# Mutating an antibody Fv against an enterococcal PTS EIIA domain

The target is the PTS EIIA type-1 domain-containing protein of Enterococcus columbae.

Target sequence: MGKGIAVKPTAGVVYAPFDGKVTALLPSKHAIDLTNNQGVGLLIHIGKDTVELNGNHFEAYVSLNQLVKKGDKLLSFDIDQLVSEGYTVTTPIIITNTAEYSAVTFEDGNIKIEV

Starting Fv, with VH and VL each numbered sequentially: VH: QVQLQQSGADLVRPGASVKLSCTASGFTSDQDEIHWVKQRPEQGLEWIGRIFPQRGKAKYAPKFQDKATLTADTSSNTAYLQLSSLTSEDTAVYYCGRDWTEQSWGQGTTLTVSS VL: DIVMTQSQKLMSTSVGDRVSITCKASQIVSYFVAWYQQKPGQSPKPLIYLAFLRHTGVPDRFTGSGSGTDFTLTINNVQSDDLADYFCLQDYKTPETFGAGTKLELK

Predicted starting complex, target first:
């Protein structure tokens, strides 16, 4: 049973919500998986159909398998350009293995995990 | 508070065009979306398309690309679905709704195409 | 287009039962599945989005699960008010597509 939220971003930057490792980064840079030091998996998927852009309007600041600290910049994307081209930018943020945790909450770019 | 009010039932002749309306409490963000869905008893629910009212940018399901035109008027907070070259296959209930992260669907507009 | 298949068109149940309604996507849709309830003469009511997130006001006896291609809506302790049609929707790839629905009726 998973946990998550969906956000309508106001700024086109994704920061690491915890210390961990980049465990997937798609070539189109529209989606990233992180795993924290406790094994919590996190999927961040920017928009809908944004794979079609082949990386246009996205920048990555990290690489696959890179270690990251909370607050590190991971990705950026141009909200105005995406919306102008007809792409939804609503961004799901999904904890992929929450069955091991009692609660996961999201607050202003922070993830709080209770065991 | 956030309600979608659709235009009333309509009876039209084949070959005509019709413009159905969907009025929201507000379109205050470029990321606001209005989706349109067609429902017939034997065909189920079919997604027609989606518009960003602030930008006027729309996407359509391929089936509806030559049938439907989505527009919006931000000064009246109203989205429109125009259906052209009406046939009996266009007889249906048409719903408008916001994106999947929100709980707003209109009450539906029944369109009957009959000679 | 991604086809969403609800293999059971009709399910009969009793008040207090647990029922599971399934939906299979013709290709991977990640977590991008929603569930809707519809009663006669009414617009569809959103129940679940992102496979498992309940909309505000939806009772916790409604649960969603699954990812990838296989999705389930589970209704615990079925109430008479739950007798309705239930539709899945994928919102992963344009065009969005609905399942054909599953009618839940009383035995």
């Amino acid at each position: 049973m998973g946990k998550g939220i969906a956000v309508k971003p106001t700024a086109g930057v994704v920061y690491a919500p915890f210390d961990g490792k980049v465990t997937a980064l798609l070539p189109s840079k529209h989606a990233i998986d992180l795993t924290n030091n406790q094994g919590v998996g996190l999927l961040i998927h920017i928009g809908k159909d944004t794979v079609e852009l082949n990386g246009n309007h996205f920048e990555a600041y990290v690489s696959l398998n890179q270690l990251v600290k909370k607050g590190d910049k991971l990705l950026s994307f141009d909200i105005d350009q995406l919306v102008s081209e007809g792409y939804t930018v609503t961004t799901p943020i999904i904890i992929t293995n929450t069955a091991e945790y009692s609660a996961v909450t999201f607050e202003d770019g922070n993830i709080k995990i209770e065991v | 508070q956030v309600q979608l009010q659709q235009s009333g039932a309509d009876l039209v002749r084949p070959g005509a065009s019709v413009k159905l309306s969907c009025t929201a409490s507000g379109f205050t963000s470029d990321q606001d979306e209005i989706h349109w869905v067609k429902q017939r008893p034997e065909q189920g629910l079919e997604w027609i398309g989606r518009i960003f009212p602030q930008r006027g940018k729309a996407k359509y399901a391929p089936k509806f690309q030559d049938k439907a035109t989505l527009t919006a008027d931000t000064s009246s907070n109203t989205a429109y679905l125009q259906l052209s070259s009406l046939t009996s296959e266009d007889t249906a209930v048409y719903y408008c709704g916001r994106d999947w992260t929100e709980q707003s669907w209109g009450q539906g507009t029944t369109l009957t195409v009959s000679s | 287009d991604i086809v969403m298949t609800q293999s059971q068109k009709l399910m009969s149940t009793s008040v207090g039962d647990r029922v599971s309604i399934t939906c299979k996507a013709s290709q991977i849709v990640s977590y991008f599945v929603a569930w809707y309830q519809q009663k006669p003469g009414q617009s569809p009511k959103p129940l679940i989005y992102l496979a498992f997130l309940r909309h505000t006001g939806v009772p916790d006896r409604f649960t969603g699960s699954g990812s990838g291609t296989d999705f389930t809506l589970t209704i615990n302790n079925v109430q008479s008010d739950d007798l309705a049609d239930y539709f899945c929707l994928q919102d992963y790839k344009t065009p969005e597509t609905f399942g054909a629905g599953t009618k839940l009726e009383l035995k």

All structures and binding effects described here are computed predictions that only experiment could confirm.

## VH D30I and VH K59H

The variant containing VH D30I and VH K59H is predicted to bind more loosely than the starting design, which serves as the template. In CDR-H1, isoleucine removes a negative charge near target D80 and rests against target I79 and D80. In CDR-H2, lysine's salt bridge to target D49 gives way to a histidine that only grazes target G86. The lost ion pair may outweigh the relief from repulsion, although the two effects are not separated. Neither mutation is kept.

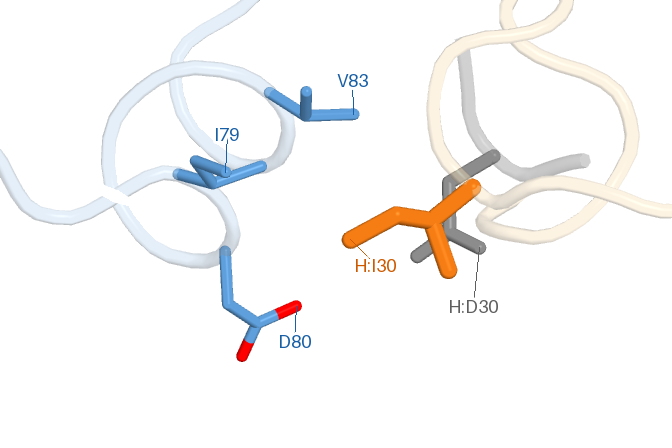
VH D30I beside target I79, D80 and V83, with the old side chain in gray, the new one in orange and target residues in blue. Each close-up shows one of several predicted models, with close polar atoms joined by dashes; the description keeps to bonds found in a majority of the models.

## VH F52Y

Introducing VH F52Y brings a steep decline in predicted binding. The CDR-H2 phenylalanine lies against the target loop at G86 and Y87, whereas the tyrosine variant cannot be placed reliably on the target. The added hydroxyl may lack room or a hydrogen-bond partner, but no dependable structure shows this. The template is unchanged.

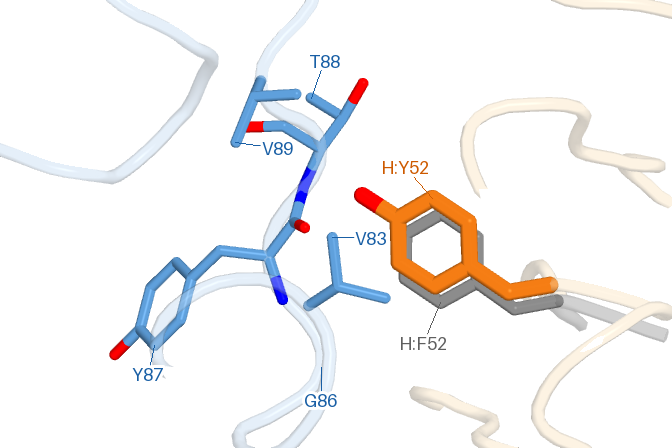
VH F52Y with target V83 and the loop from G86 to V89.

## VH Q31W and VH K59N

VH Q31W and VH K59N together are expected to make a far poorer binder than the template. Beforehand, VH Q31 in CDR-H1 hydrogen-bonds to the backbone of target P9 and touches target V89, while VH K59 pairs with target D49. The variant has no trustworthy binding geometry. Tryptophan may be too bulky, and neutral asparagine cannot form a salt bridge, so either could contribute. Both are discarded.

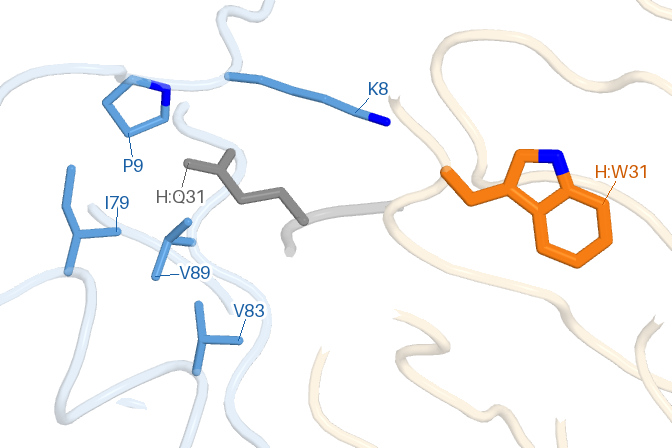
VH Q31W, laid onto the earlier design's pose, near target K8, P9, I79, V83 and V89.

## VH F52S and VH W100R

With VH F52S and VH W100R, modelled binding weakens sharply. The mutations remove the phenyl ring beside target G86 and Y87 and the CDR-H3 indole that covers target A6, T90 and P92. The new contacts are uncertain because the complex is not modelled convincingly. Serine offers little surface for packing, and arginine probably suits the uncharged strand patch poorly. The starting design remains the template.

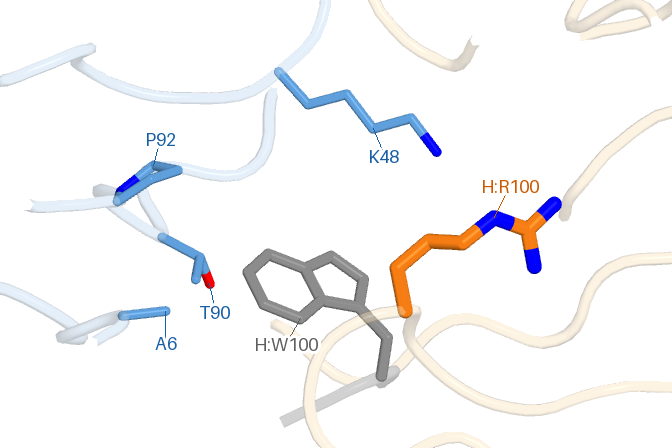
VH W100R with target A6, K48, T90 and P92.

## VH R50Y and VH W100F

The prediction for VH R50Y with VH W100F is a probable gain in affinity. In CDR-H2, tyrosine preserves arginine's hydrogen bond to the backbone of target G86 without carrying a charge. VH F100 still meets target T90, but gives up tryptophan's contacts with target A6 and P92. Elsewhere, VH R55 gains a hydrogen bond to the backbone of target D80, and VH E33 loses its packing against target T88.

These contacts do not readily explain the gain, and neither mutation can be credited alone. Both enter the template.

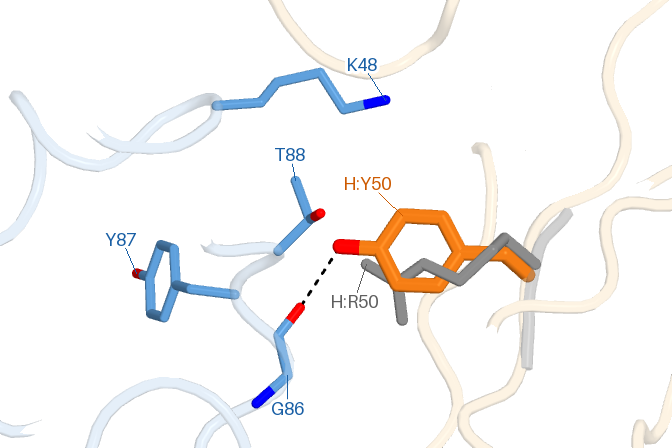
VH R50Y beside target K48, G86, Y87 and T88.

## VL K93L

The sequence containing VL K93L is predicted to bind about as tightly as the template. The CDR-L3 lysine only brushes target K48 and D49, while leucine makes fuller contact with target D49. A hydrocarbon side chain offers a carboxylate no polar partner, which may be why the closer fit earns nothing. Lysine is retained.

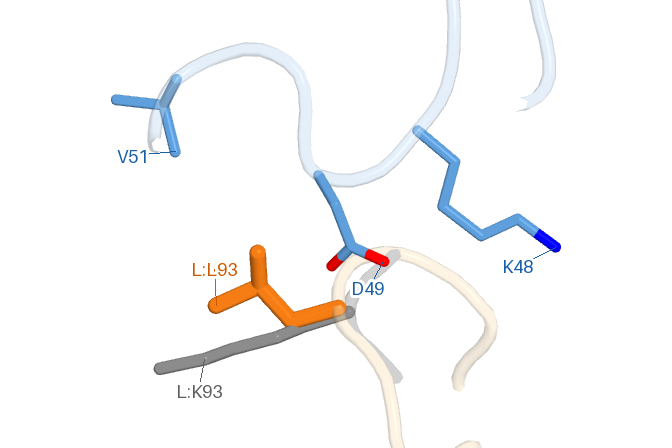
VL K93L near target K48, D49 and V51.

## VL D91Q

Introducing VL D91Q produces no appreciable shift in computed binding. At this CDR-L3 position, aspartate and glutamine alike make only glancing contact with target K48. The acid forms no salt bridge to that lysine, so neutralizing it apparently costs little. The mutation is not adopted.

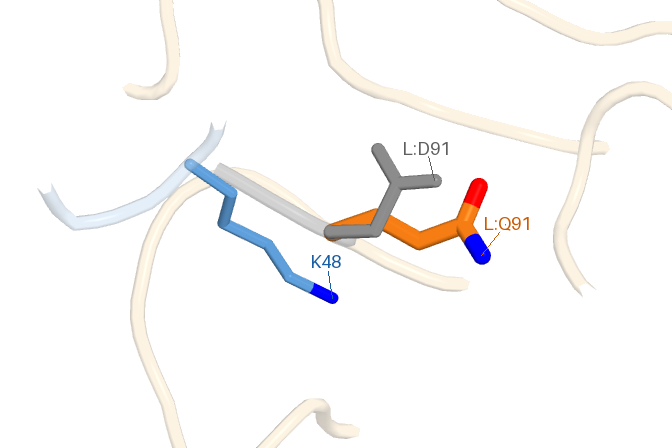
VL D91Q next to target K48.

## VH E33S

VH E33S is expected to make a poorer binder than the template. The CDR-H1 glutamate hydrogen-bonds to target T88, whereas serine holds no lasting contact, probably because it is too short. Other residues rearrange as well. VH K59 leaves its salt bridge with target D49 for contacts with target G86 and Y87, and VH D99 gains a salt bridge to target K48. The new interactions seem not to repay the losses, and glutamate stays.

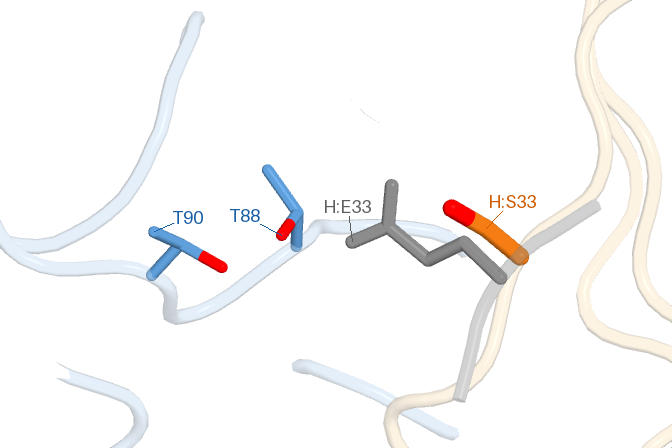
VH E33S with target T88 and T90.

## VL F32S and VL L53T

With VL F32S and VL L53T, predicted binding improves. In CDR-L1, serine gives up phenylalanine's contacts with target H45 and P92. In CDR-L2, threonine exchanges leucine's packing against target G4 and I5 for a hydrogen bond to the G4 backbone, while VL Y49 and VL L50 take up contact with target I5.

An accessible strand backbone offers polar partners that threonine can use and leucine cannot. Removing the ring may also let neighbors settle differently, so the gain belongs to the pair. Both mutations are carried forward.

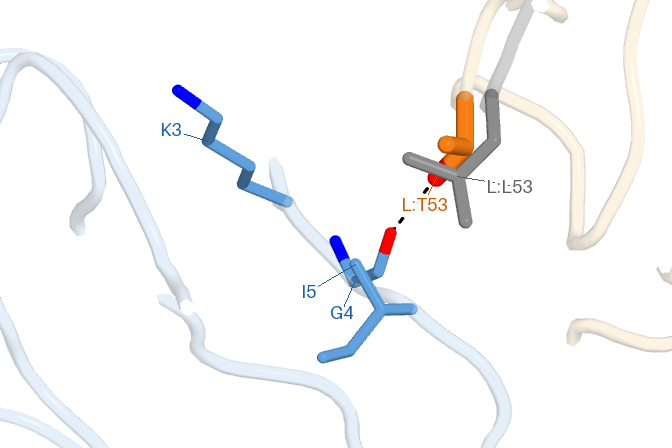
VL L53T alongside target K3, G4 and I5.

## VH Y50R and VH F100Y

For VH Y50R with VH F100Y, the prediction is probably no real difference in affinity. The restored arginine bonds to the backbone of target G86 as tyrosine does, and VH Y100 meets target A6 and T90 just as phenylalanine does in the current template. A few surrounding contacts shift, including the loss of the bond from VH R55 to the target D80 backbone. Each mutated position keeps its role, which plausibly explains the tie. The template stands.

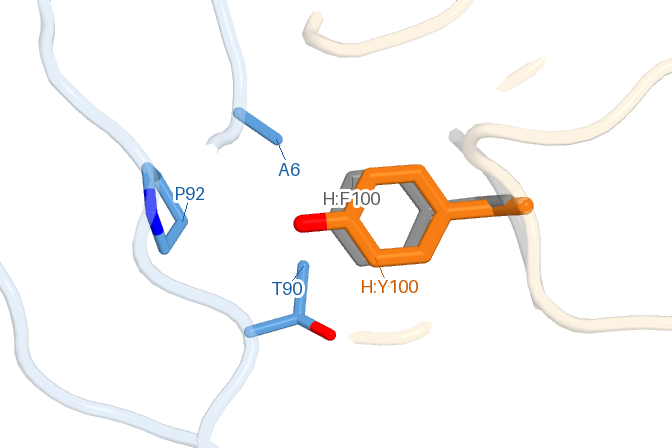
VH F100Y with target A6, T90 and P92.

## VH Q31L and VL F52L

The variant containing VH Q31L and VL F52L binds with essentially unchanged predicted strength. VH L31 keeps glutamine's contacts with target I79 and V89 but cannot hydrogen-bond to the target P9 backbone. In CDR-L2, VL L52 still touches target G2 but no longer reaches target K3. Meanwhile, VH Y50 gains a bond to the backbone of target T88, and VH D30 no longer sits close to the like charge of target D80. Gains and losses may cancel, and neither mutation is kept.

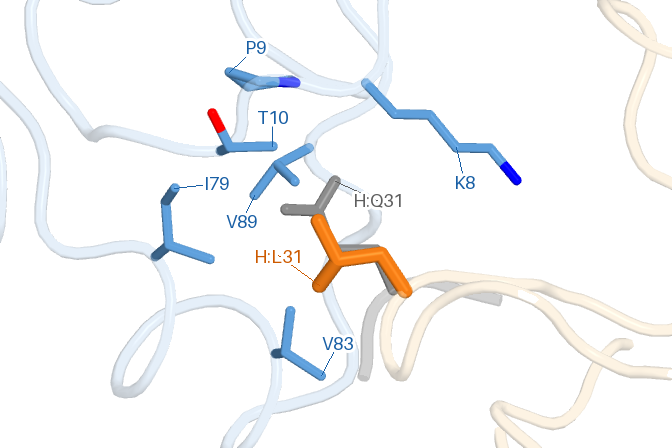
VH Q31L among target K8, P9, T10, I79, V83 and V89.

## VL Y31L and VL L50I

Introducing VL Y31L and VL L50I leads to a decline in modelled binding. The CDR-L1 tyrosine spans target L43 and I94, but leucine reaches only the latter. In CDR-L2, isoleucine keeps the contacts with target I5, A6 and P92 and adds target I94. The salt bridge from VH E102 to target K8 also disappears. Either that loss or the reduced cover of the hydrophobic strand surface could account for the result. The template keeps its residues.

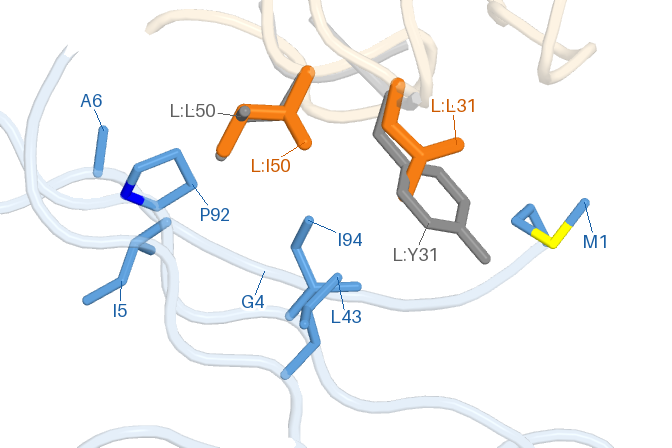
VL L50I and VL Y31L with target residues including I5, A6, L43, P92 and I94.

## VH Y50W and VL F52E

VH Y50W and VL F52E are predicted to give a weaker binder than the template. Tryptophan lies against target K48 and T88 but loses the hydrogen bond to the target G86 backbone that both tyrosine and arginine supply. VL E52 forms a salt bridge with target K3 while giving up contact with target G2. At target K8, a salt bridge from VH E33 appears and the one from VH E102 is lost. New ion pairs, which carry a desolvation cost, may be too little compensation here. Both mutations are dropped.

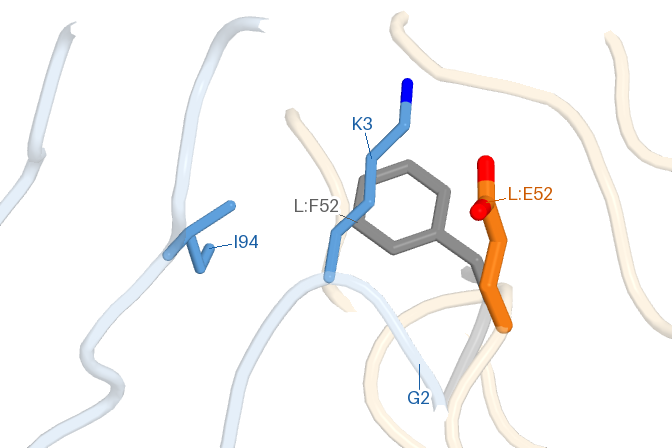
VL F52E beside target G2, K3 and I94.

## VH F52L

With VH F52L, computed binding improves. In the template, phenylalanine touches target V83, G86, Y87 and T88, of which leucine retains only V83 and G86. VH E33 gains a hydrogen bond to target T90, and VH K57 shifts from target E85 to S84.

Here the gain traces to a single mutation. A smaller nonpolar side chain may fit better where the target's helix runs into the loop, letting nearby residues settle. That reading also fits the poor result with the larger, more polar tyrosine. Leucine joins the template.

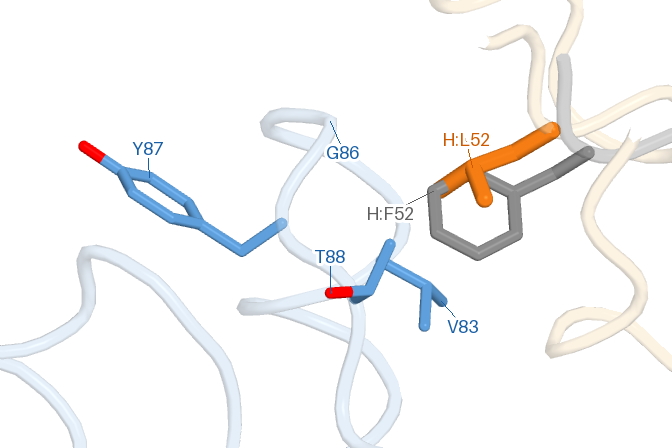
VH F52L with target V83, G86, Y87 and T88.

## VH T101V and VL S32F

The estimate for VH T101V with VL S32F is probably no real change in computed affinity. The CDR-H3 threonine only skims target A6, K8 and T90, whereas valine sits against target A6. VL S32 has no stable contact, and the restored phenylalanine covers target H45, P92 and I94, while VL L50 loses touch with target A6. The contacts do not show why the extra packing brings no benefit. Neither mutation is adopted.

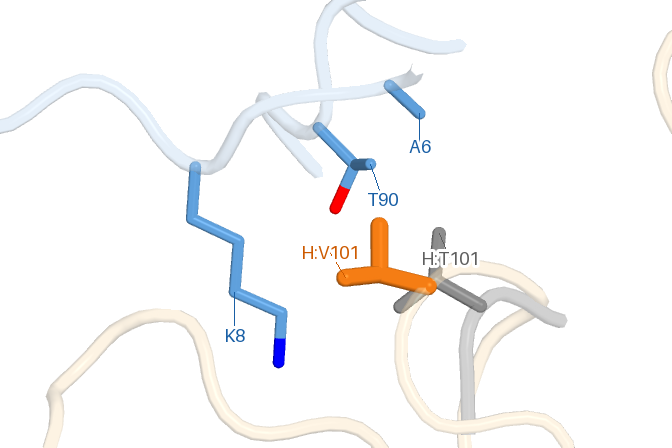
VH T101V near target A6, K8 and T90.

## VH Y50R and VH F100Y alongside VH L52

The sequence containing VH Y50R and VH F100Y, now in the presence of VH L52, is predicted to bind as tightly as the template. Arginine keeps the bond to the target G86 backbone but loses tyrosine's contact with target T88, which VH L52 picks up. VH Y100 preserves the contacts with target A6 and T90. VH Q31 moves its backbone hydrogen bond from target P9 to V89, and VH E33 loses its bond to target T90. The two pairings again appear interchangeable, and the template stays.

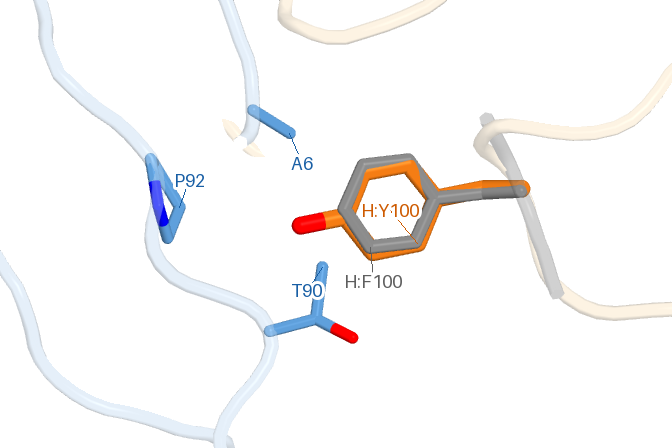
VH F100Y beside target A6, T90 and P92.

## The resulting Fv and the target's preferences

The best design carries VH R50Y, VH F52L, VH W100F, VL F32S and VL L53T, and is predicted to bind far better than the starting Fv, with a confidently modelled interface.

Final sequences: VH: QVQLQQSGADLVRPGASVKLSCTASGFTSDQDEIHWVKQRPEQGLEWIGYILPQRGKAKYAPKFQDKATLTADTSSNTAYLQLSSLTSEDTAVYYCGRDFTEQSWGQGTTLTVSS VL: DIVMTQSQKLMSTSVGDRVSITCKASQIVSYSVAWYQQKPGQSPKPLIYLAFTRHTGVPDRFTGSGSGTDFTLTINNVQSDDLADYFCLQDYKTPETFGAGTKLELK

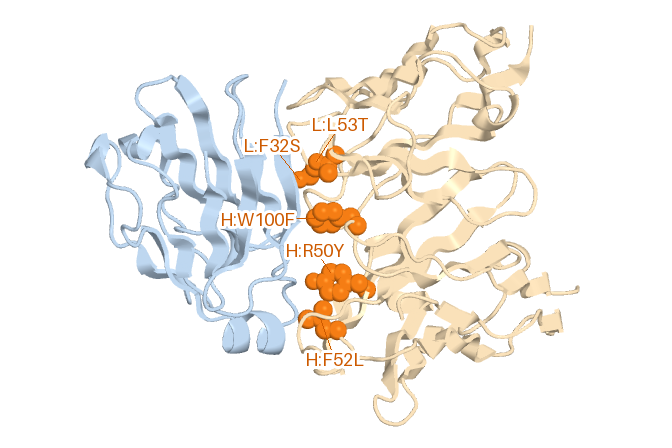
The final complex, with the target in pale blue, the binder in pale orange and side chains that differ from the start as orange spheres.

Along the target's loop from G86 to T88 and the adjoining T90, the predictions favor a compact hydrophobe such as leucine at VH 52, tyrosine or arginine at VH 50 to bond with the backbone, and the reach of glutamate at VH 33. Over the target's strands, they favor phenylalanine or tyrosine at VH 100 and the combination of VL Y31 and VL L50. VL T53, introduced together with VL S32, supplies a hydrogen bond to the target G4 backbone.

The favored interface also matches the target's charges: VH D99 and VH E102 with target K8, VH R55 with target D80, VH K59 with target D49, and VL E96 with target K48. VL T94 adds hydrogen bonding to target D49.

The predictions argue directly against tyrosine at VH 52 and serine at VH 33. Paired mutations give less certain warnings against tryptophan at VH 31 or VH 50, serine at VH 52, arginine at VH 100, glutamate at VL 52, and replacing VH K59 or VL Y31. Extra packing at VL 93, or at VH 101 and VL 32 together, brings no predicted gain, which suggests that side-chain fit and well-placed polar partners matter more here than added contact.